Q: A methionine sits on a helix of the target, DnaJ homolog subfamily B member 8-like isoform X2, with positively charged residues on either side. How does this 81-residue minibinder meet it?

Target: MESSRGPPSYYSILGVNAESSDEEIRRAYLKLAMQWHPDKWTKNPTQLGEAKQKFQQIQEAYLVLSDHSKRTMYNAGAYDLDEDNEEIEVGVCLECPDLNY

Starting binder: NEIEIKSLSDLETYVIQLIKNPELADNFDSIIDYAENEVDEVDDLESILERLEKDYPENFVYKFIKEEFLRIIEKKRKKAQ

A: The binder surrounds that methionine, M34, with L18 from helix 1, A25 and F28 from helix 2, and F60, V61 and F64 from helix 4. Nearby, its acidic side chains pair with the target's R26, R27 and K31. All structures and shifts in binding here come from computation, with none measured in an experiment.

Q: Taking the starting binder as the current lead, what does R71Y in helix 4 do?

A: It is expected to reduce affinity. R71 lies against the target's R26 despite their shared positive charge, while tyrosine finds no lasting contact. Losing that packing may cost more than relieving the repulsion gains.

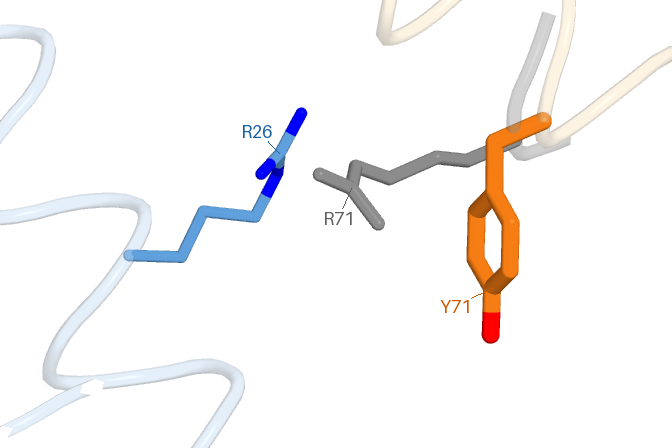
R71Y is shown with the old side chain in gray, the new one in orange and the target's R26 in blue. Only one of the repeated predictions is pictured each time, with dashes for its possible hydrogen bonds; some don't hold up in repeat predictions, and the text doesn't count them.

Q: What about I32R in helix 2?

A: A large reduction in affinity is expected. Isoleucine rests against the target's R27, so arginine here would plausibly set two positive charges against each other. That reading is tentative, because the variant cannot be placed on the target with confidence.

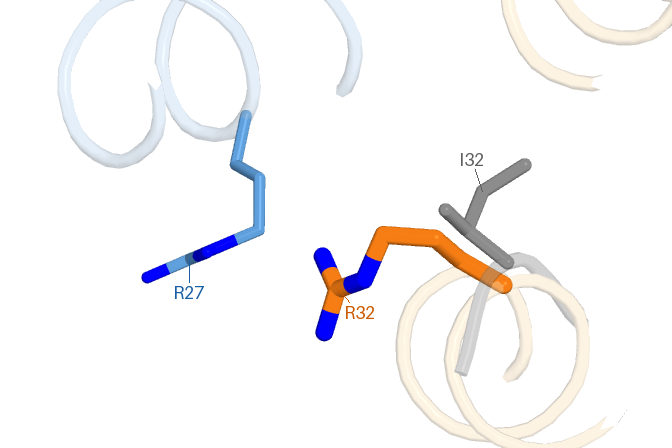
I32R is shown beside the target's R27.

Q: And E23D, in a binder loop?

A: This mutation is expected to enhance affinity, and the variant becomes the current lead. Glutamate only grazes the target's K40, whereas aspartate forms a salt bridge with it. The binder's P22 also comes to rest on target M34. Since the charge is unchanged, the shorter side chain probably gives the loop a better fit.

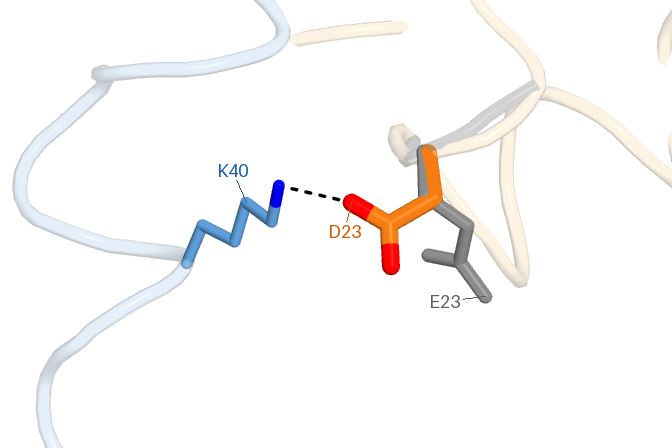
E23D is shown with target K40, the old binder laid onto the new pose.

Q: With D23 in place, how does A25W in helix 2 fare?

A: It is expected to reduce affinity. Alanine touches the target's M34, and tryptophan reaches K31 and Q35 as well, but the binder's P22 loses its contact with M34. The bulky ring may unseat the neighboring loop.

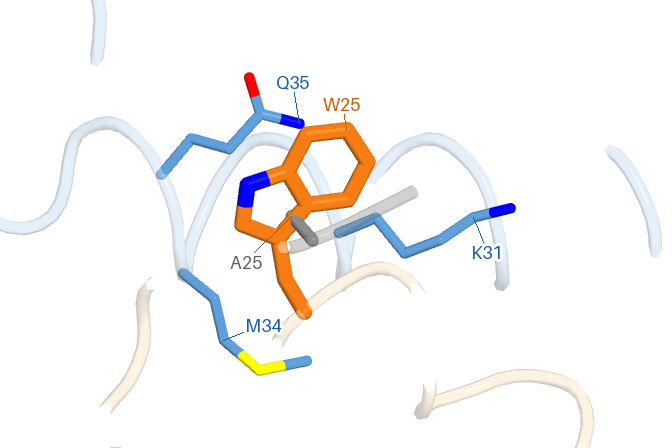
A25W appears with target residues K31, M34 and Q35.

Q: What happens with F60D in helix 4?

A: Predicted affinity falls sharply. Phenylalanine lies against the target's M34, H37 and D39. Aspartate still touches H37 and hydrogen bonds to it, but gives up M34 and brings a negative charge close to D39. Lost hydrophobic packing and new repulsion likely outweigh the hydrogen bond.

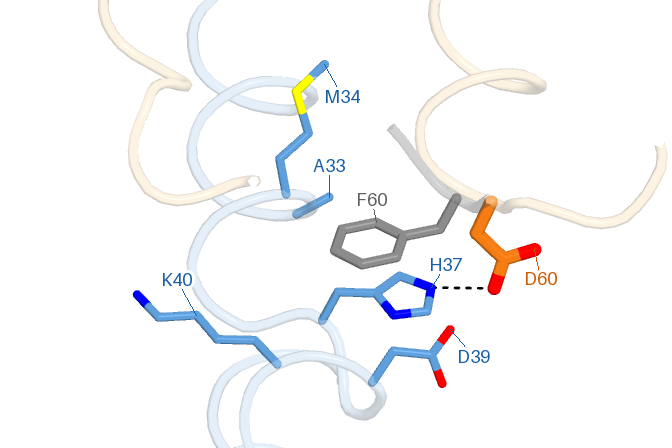
F60D is shown among target residues including M34, H37 and D39.

Q: And D33Y in helix 2?

A: That is expected to reduce affinity greatly. D33 forms a salt bridge with the target's R27, while tyrosine makes no stable contact, which suggests that the charge pair matters.

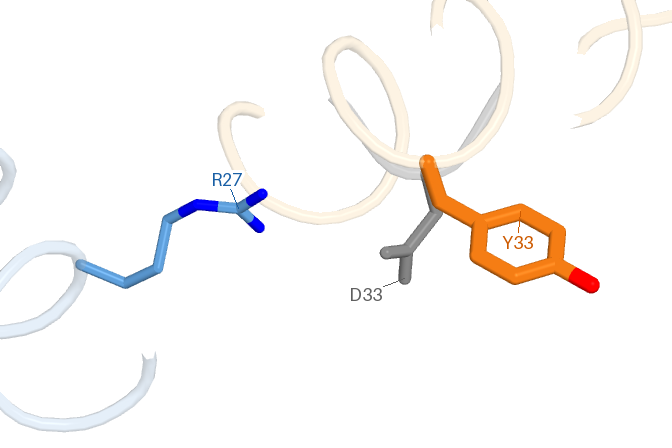
D33Y appears beside target R27.

Q: What does A25P do?

A: Affinity is expected to drop. Alanine's contact with target M34 gives way to a faint touch on K31. The binder's L18 and P22 also lose M34, although its F64 picks up target H37. Proline constrains the backbone and may distort the cluster around the methionine.

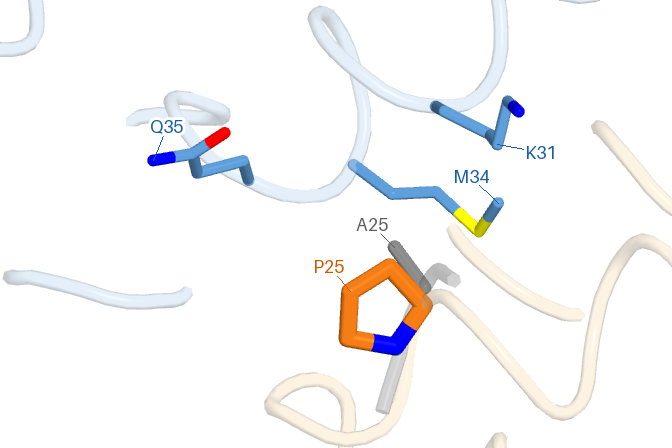
A25P is shown with the target's K31, M34 and Q35.

Q: How about D23F in the loop?

A: The prediction is for much lower affinity. Phenylalanine lies against the target's K40 and W41, and the binder's P22 reaches K40 too, but the salt bridge is gone. Added packing seems a poor substitute for a well-placed negative charge here.

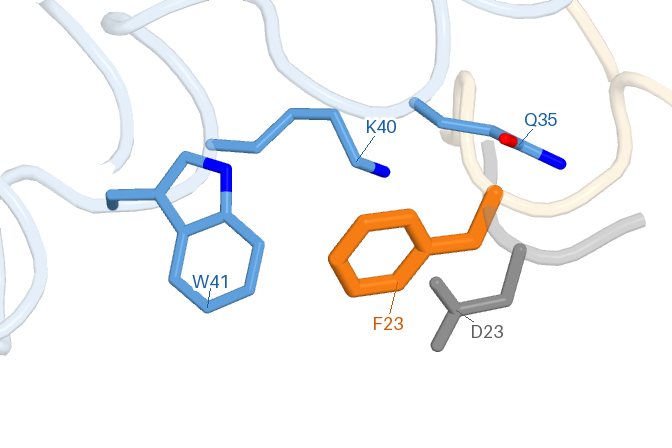
D23F appears with target residues Q35, K40 and W41.

Q: And K63L in helix 4?

A: Affinity is expected to stay about the same, so the current lead keeps K63. Neither lysine nor leucine engages the target consistently.

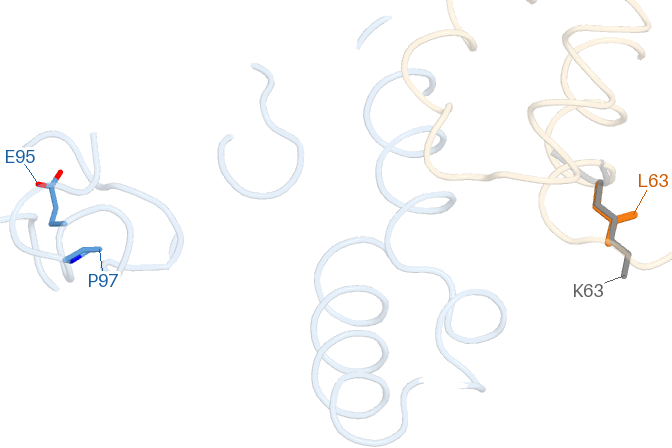
K63L is shown with the target's E95 and P97.

Q: What comes of D33L?

A: It is expected to reduce affinity substantially. Leucine only brushes target R27, and the binder's P22 slips off target M34. With both an aromatic and an aliphatic replacement faring badly, the missing salt bridge is the likely common cause.

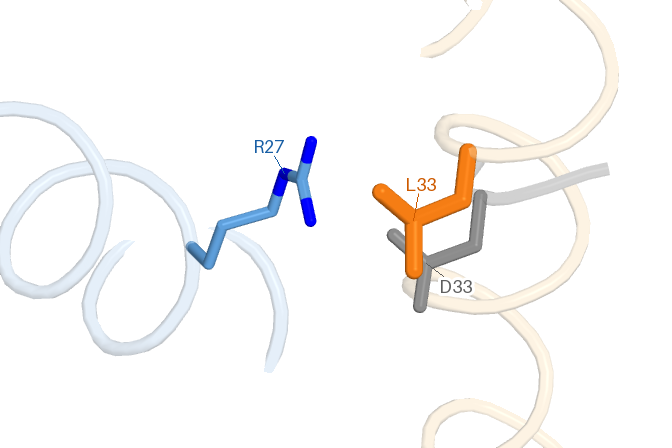
D33L is drawn next to target R27.

Q: What about F60Y?

A: Enhanced affinity is expected, and this variant, carrying E23D/F60Y, becomes the current lead. Tyrosine preserves the ring's contacts with the target's M34, H37 and D39 and adds a hydrogen bond to the M34 backbone. Its hydroxyl appears to supply a polar interaction without sacrificing packing or introducing a charge.

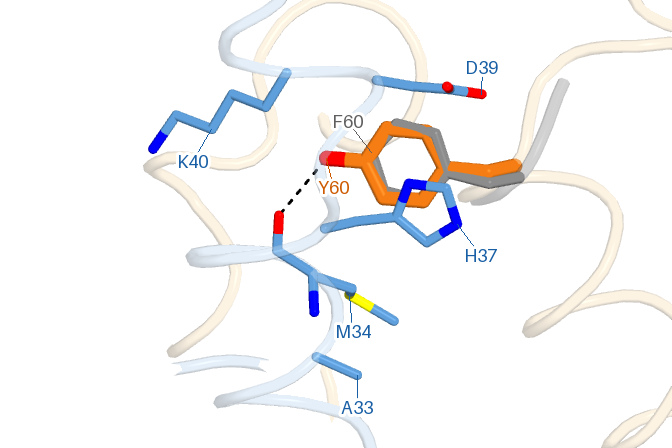
F60Y is shown among target residues including M34, H37 and D39.

Q: On that background, what does L18V in helix 1 do?

A: It is expected to reduce affinity. Leucine sits against target M34, which the shorter valine hardly reaches. The binder's P22 also loses M34, and its F28 loses target R27 and K31, while its F64 gains target Y29. Leucine's length may help seat the whole hydrophobic cluster.

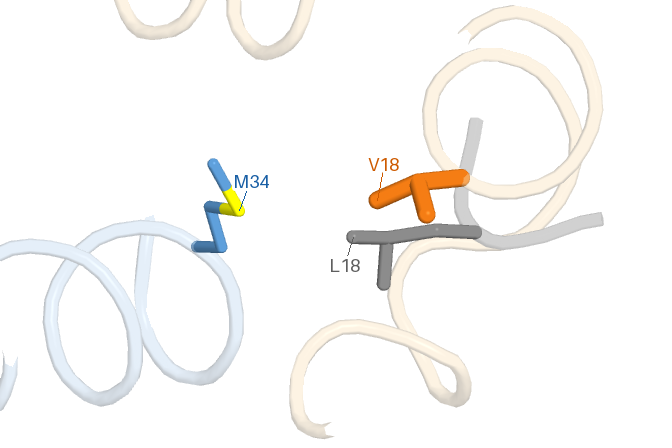
L18V appears beside the target's M34.

Q: And F64M in helix 4?

A: Little change in affinity is predicted, and F64 stays. Methionine covers the same target residues as phenylalanine: L30, A33 and M34. This patch seems to accept a sizeable hydrophobic side chain with or without a ring.

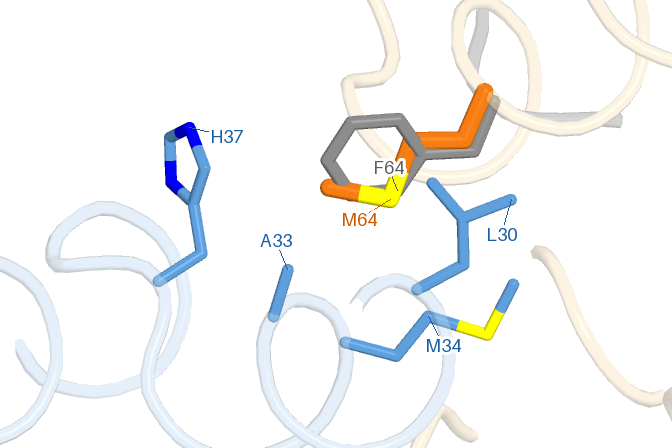
F64M is shown with target residues L30, A33, M34 and H37.

Q: How does E67Q, in the same helix, fare?

A: It is expected to leave affinity essentially unchanged and is not carried forward. Neither side chain holds a contact with the target, so removing the charge breaks no pairing across the interface.

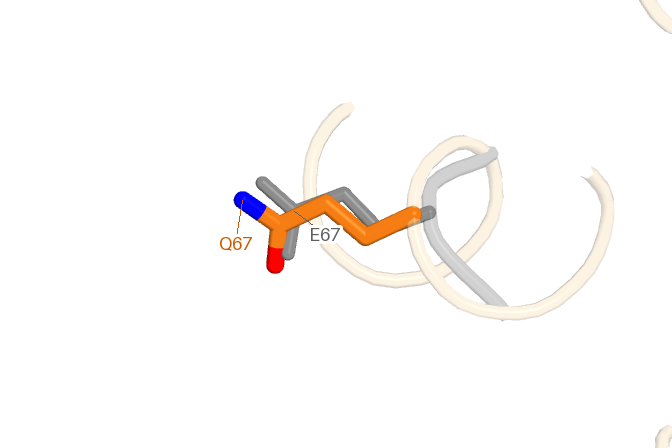
E67Q is shown with no target residue close enough to draw.

Q: What happens with Y60P?

A: A steep reduction in affinity is expected. Proline touches only the target's H37, losing both the packing against M34 and D39 and the backbone hydrogen bond. Together with F60D, this points to a need for an aromatic ring's broad surface.

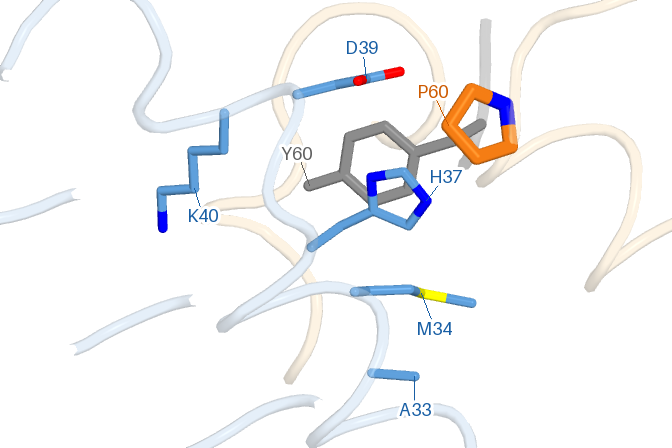
Y60P appears among target residues including M34, H37 and D39.

Q: And N21D in the loop?

A: Predicted affinity holds about level, and the current lead retains N21. Neither residue makes a lasting target contact. Unlike D23, two positions along the binder, this aspartate finds no partner on the target.

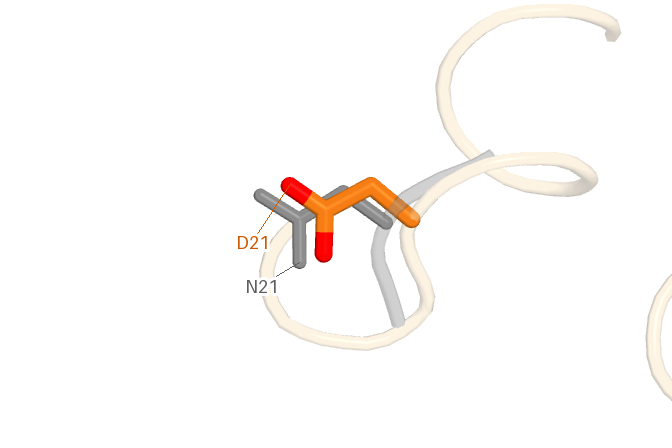
N21D is shown without target residues, none being close enough.

Q: What about K78A, toward the end of helix 4?

A: No appreciable effect on affinity is expected, so K78 remains. Neither lysine nor alanine has a steady hold on the target. The binder's D29 stops packing against target K31, apparently at little cost.

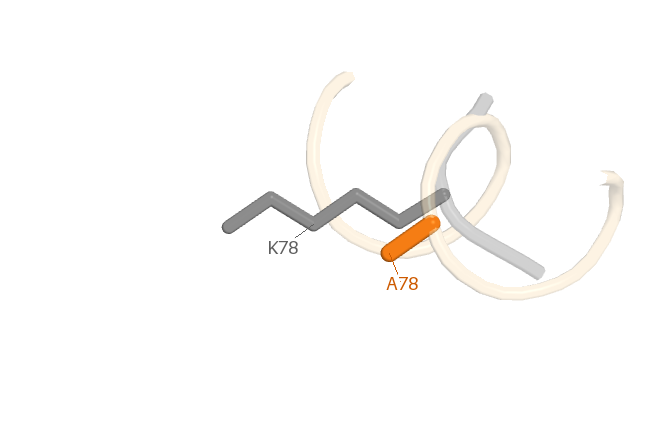
K78A is shown with no target residue near enough to include.

Q: What does E36T in helix 2 do?

A: Affinity is expected to be much the same, and E36 is kept. Glutamate forms a salt bridge with the target's R27 but also lies near the target's negatively charged E23. Threonine has neither interaction, so the lost attraction and relieved repulsion may cancel.

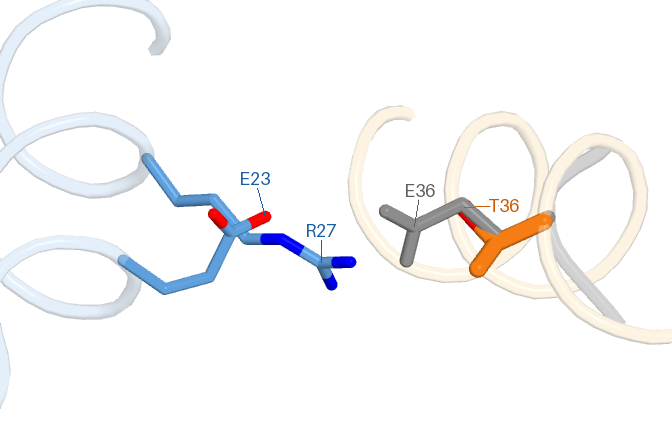
E36T appears with the target's E23 and R27.

Q: And I32V?

A: It is predicted to be roughly neutral for affinity, so I32 stays. Valine still rests on target R27. Elsewhere, the binder's F64 gains target H37 and its E68 loses target L30. A slightly smaller hydrophobic residue seems sufficient here.

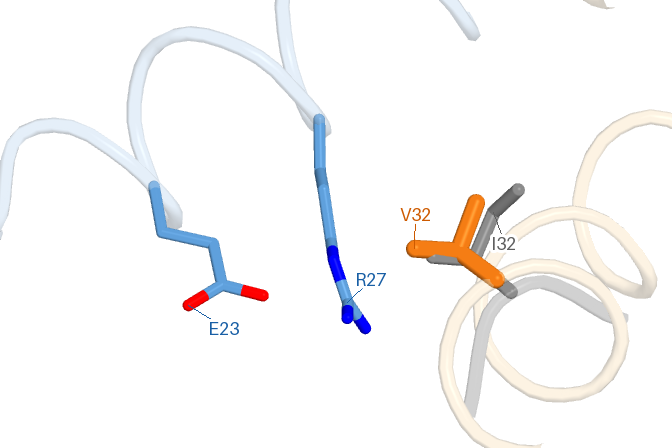
I32V is shown with target residues E23 and R27.

Q: Which design comes out best overall?

A: The E23D/F60Y variant, which is expected to have far higher affinity than the starting binder and whose interface is predicted with confidence.

Final binder: NEIEIKSLSDLETYVIQLIKNPDLADNFDSIIDYAENEVDEVDDLESILERLEKDYPENYVYKFIKEEFLRIIEKKRKKAQ

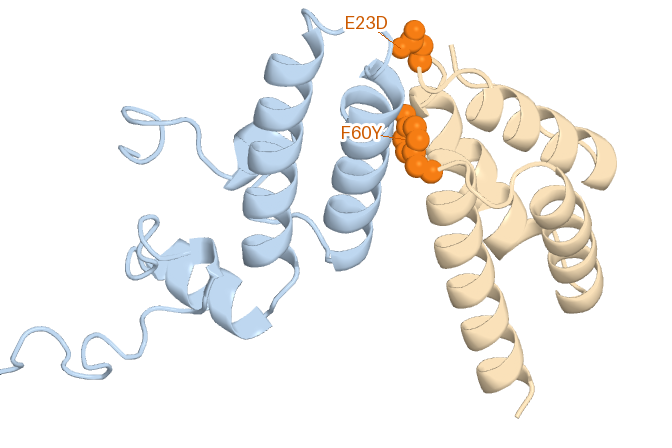
The final complex is shown with the target in pale blue, the binder in pale orange and the E23D/F60Y side chains as orange spheres.

Q: So what does this target want from a binder?

A: The predictions favor a close hydrophobic fit around target M34, made by the binder's L18, P22, A25, F28, Y60, V61 and F64. Position 60 does best with an aromatic ring, especially tyrosine with its hydrogen bond to the target backbone. Leucine is preferred to valine at 18 and alanine suits 25, while 64 accepts phenylalanine or methionine.

Around that core, they favor acidic residues facing the target's positive charges, above all the binder's D23 against K40 and its D33 against R27. The binder's D29 and E68 form further salt bridges, though no variant tests them. Isoleucine or valine at binder position 32 serves to pack against target R27.

They argue against trading the aspartate at 23 or 33 for a hydrophobic residue, putting tryptophan or proline at 25, removing the ring at 60, or placing arginine at 32 or tyrosine at 71. The mutations at 21, 63, 67 and 78, positions without steady target contact, make little predicted difference.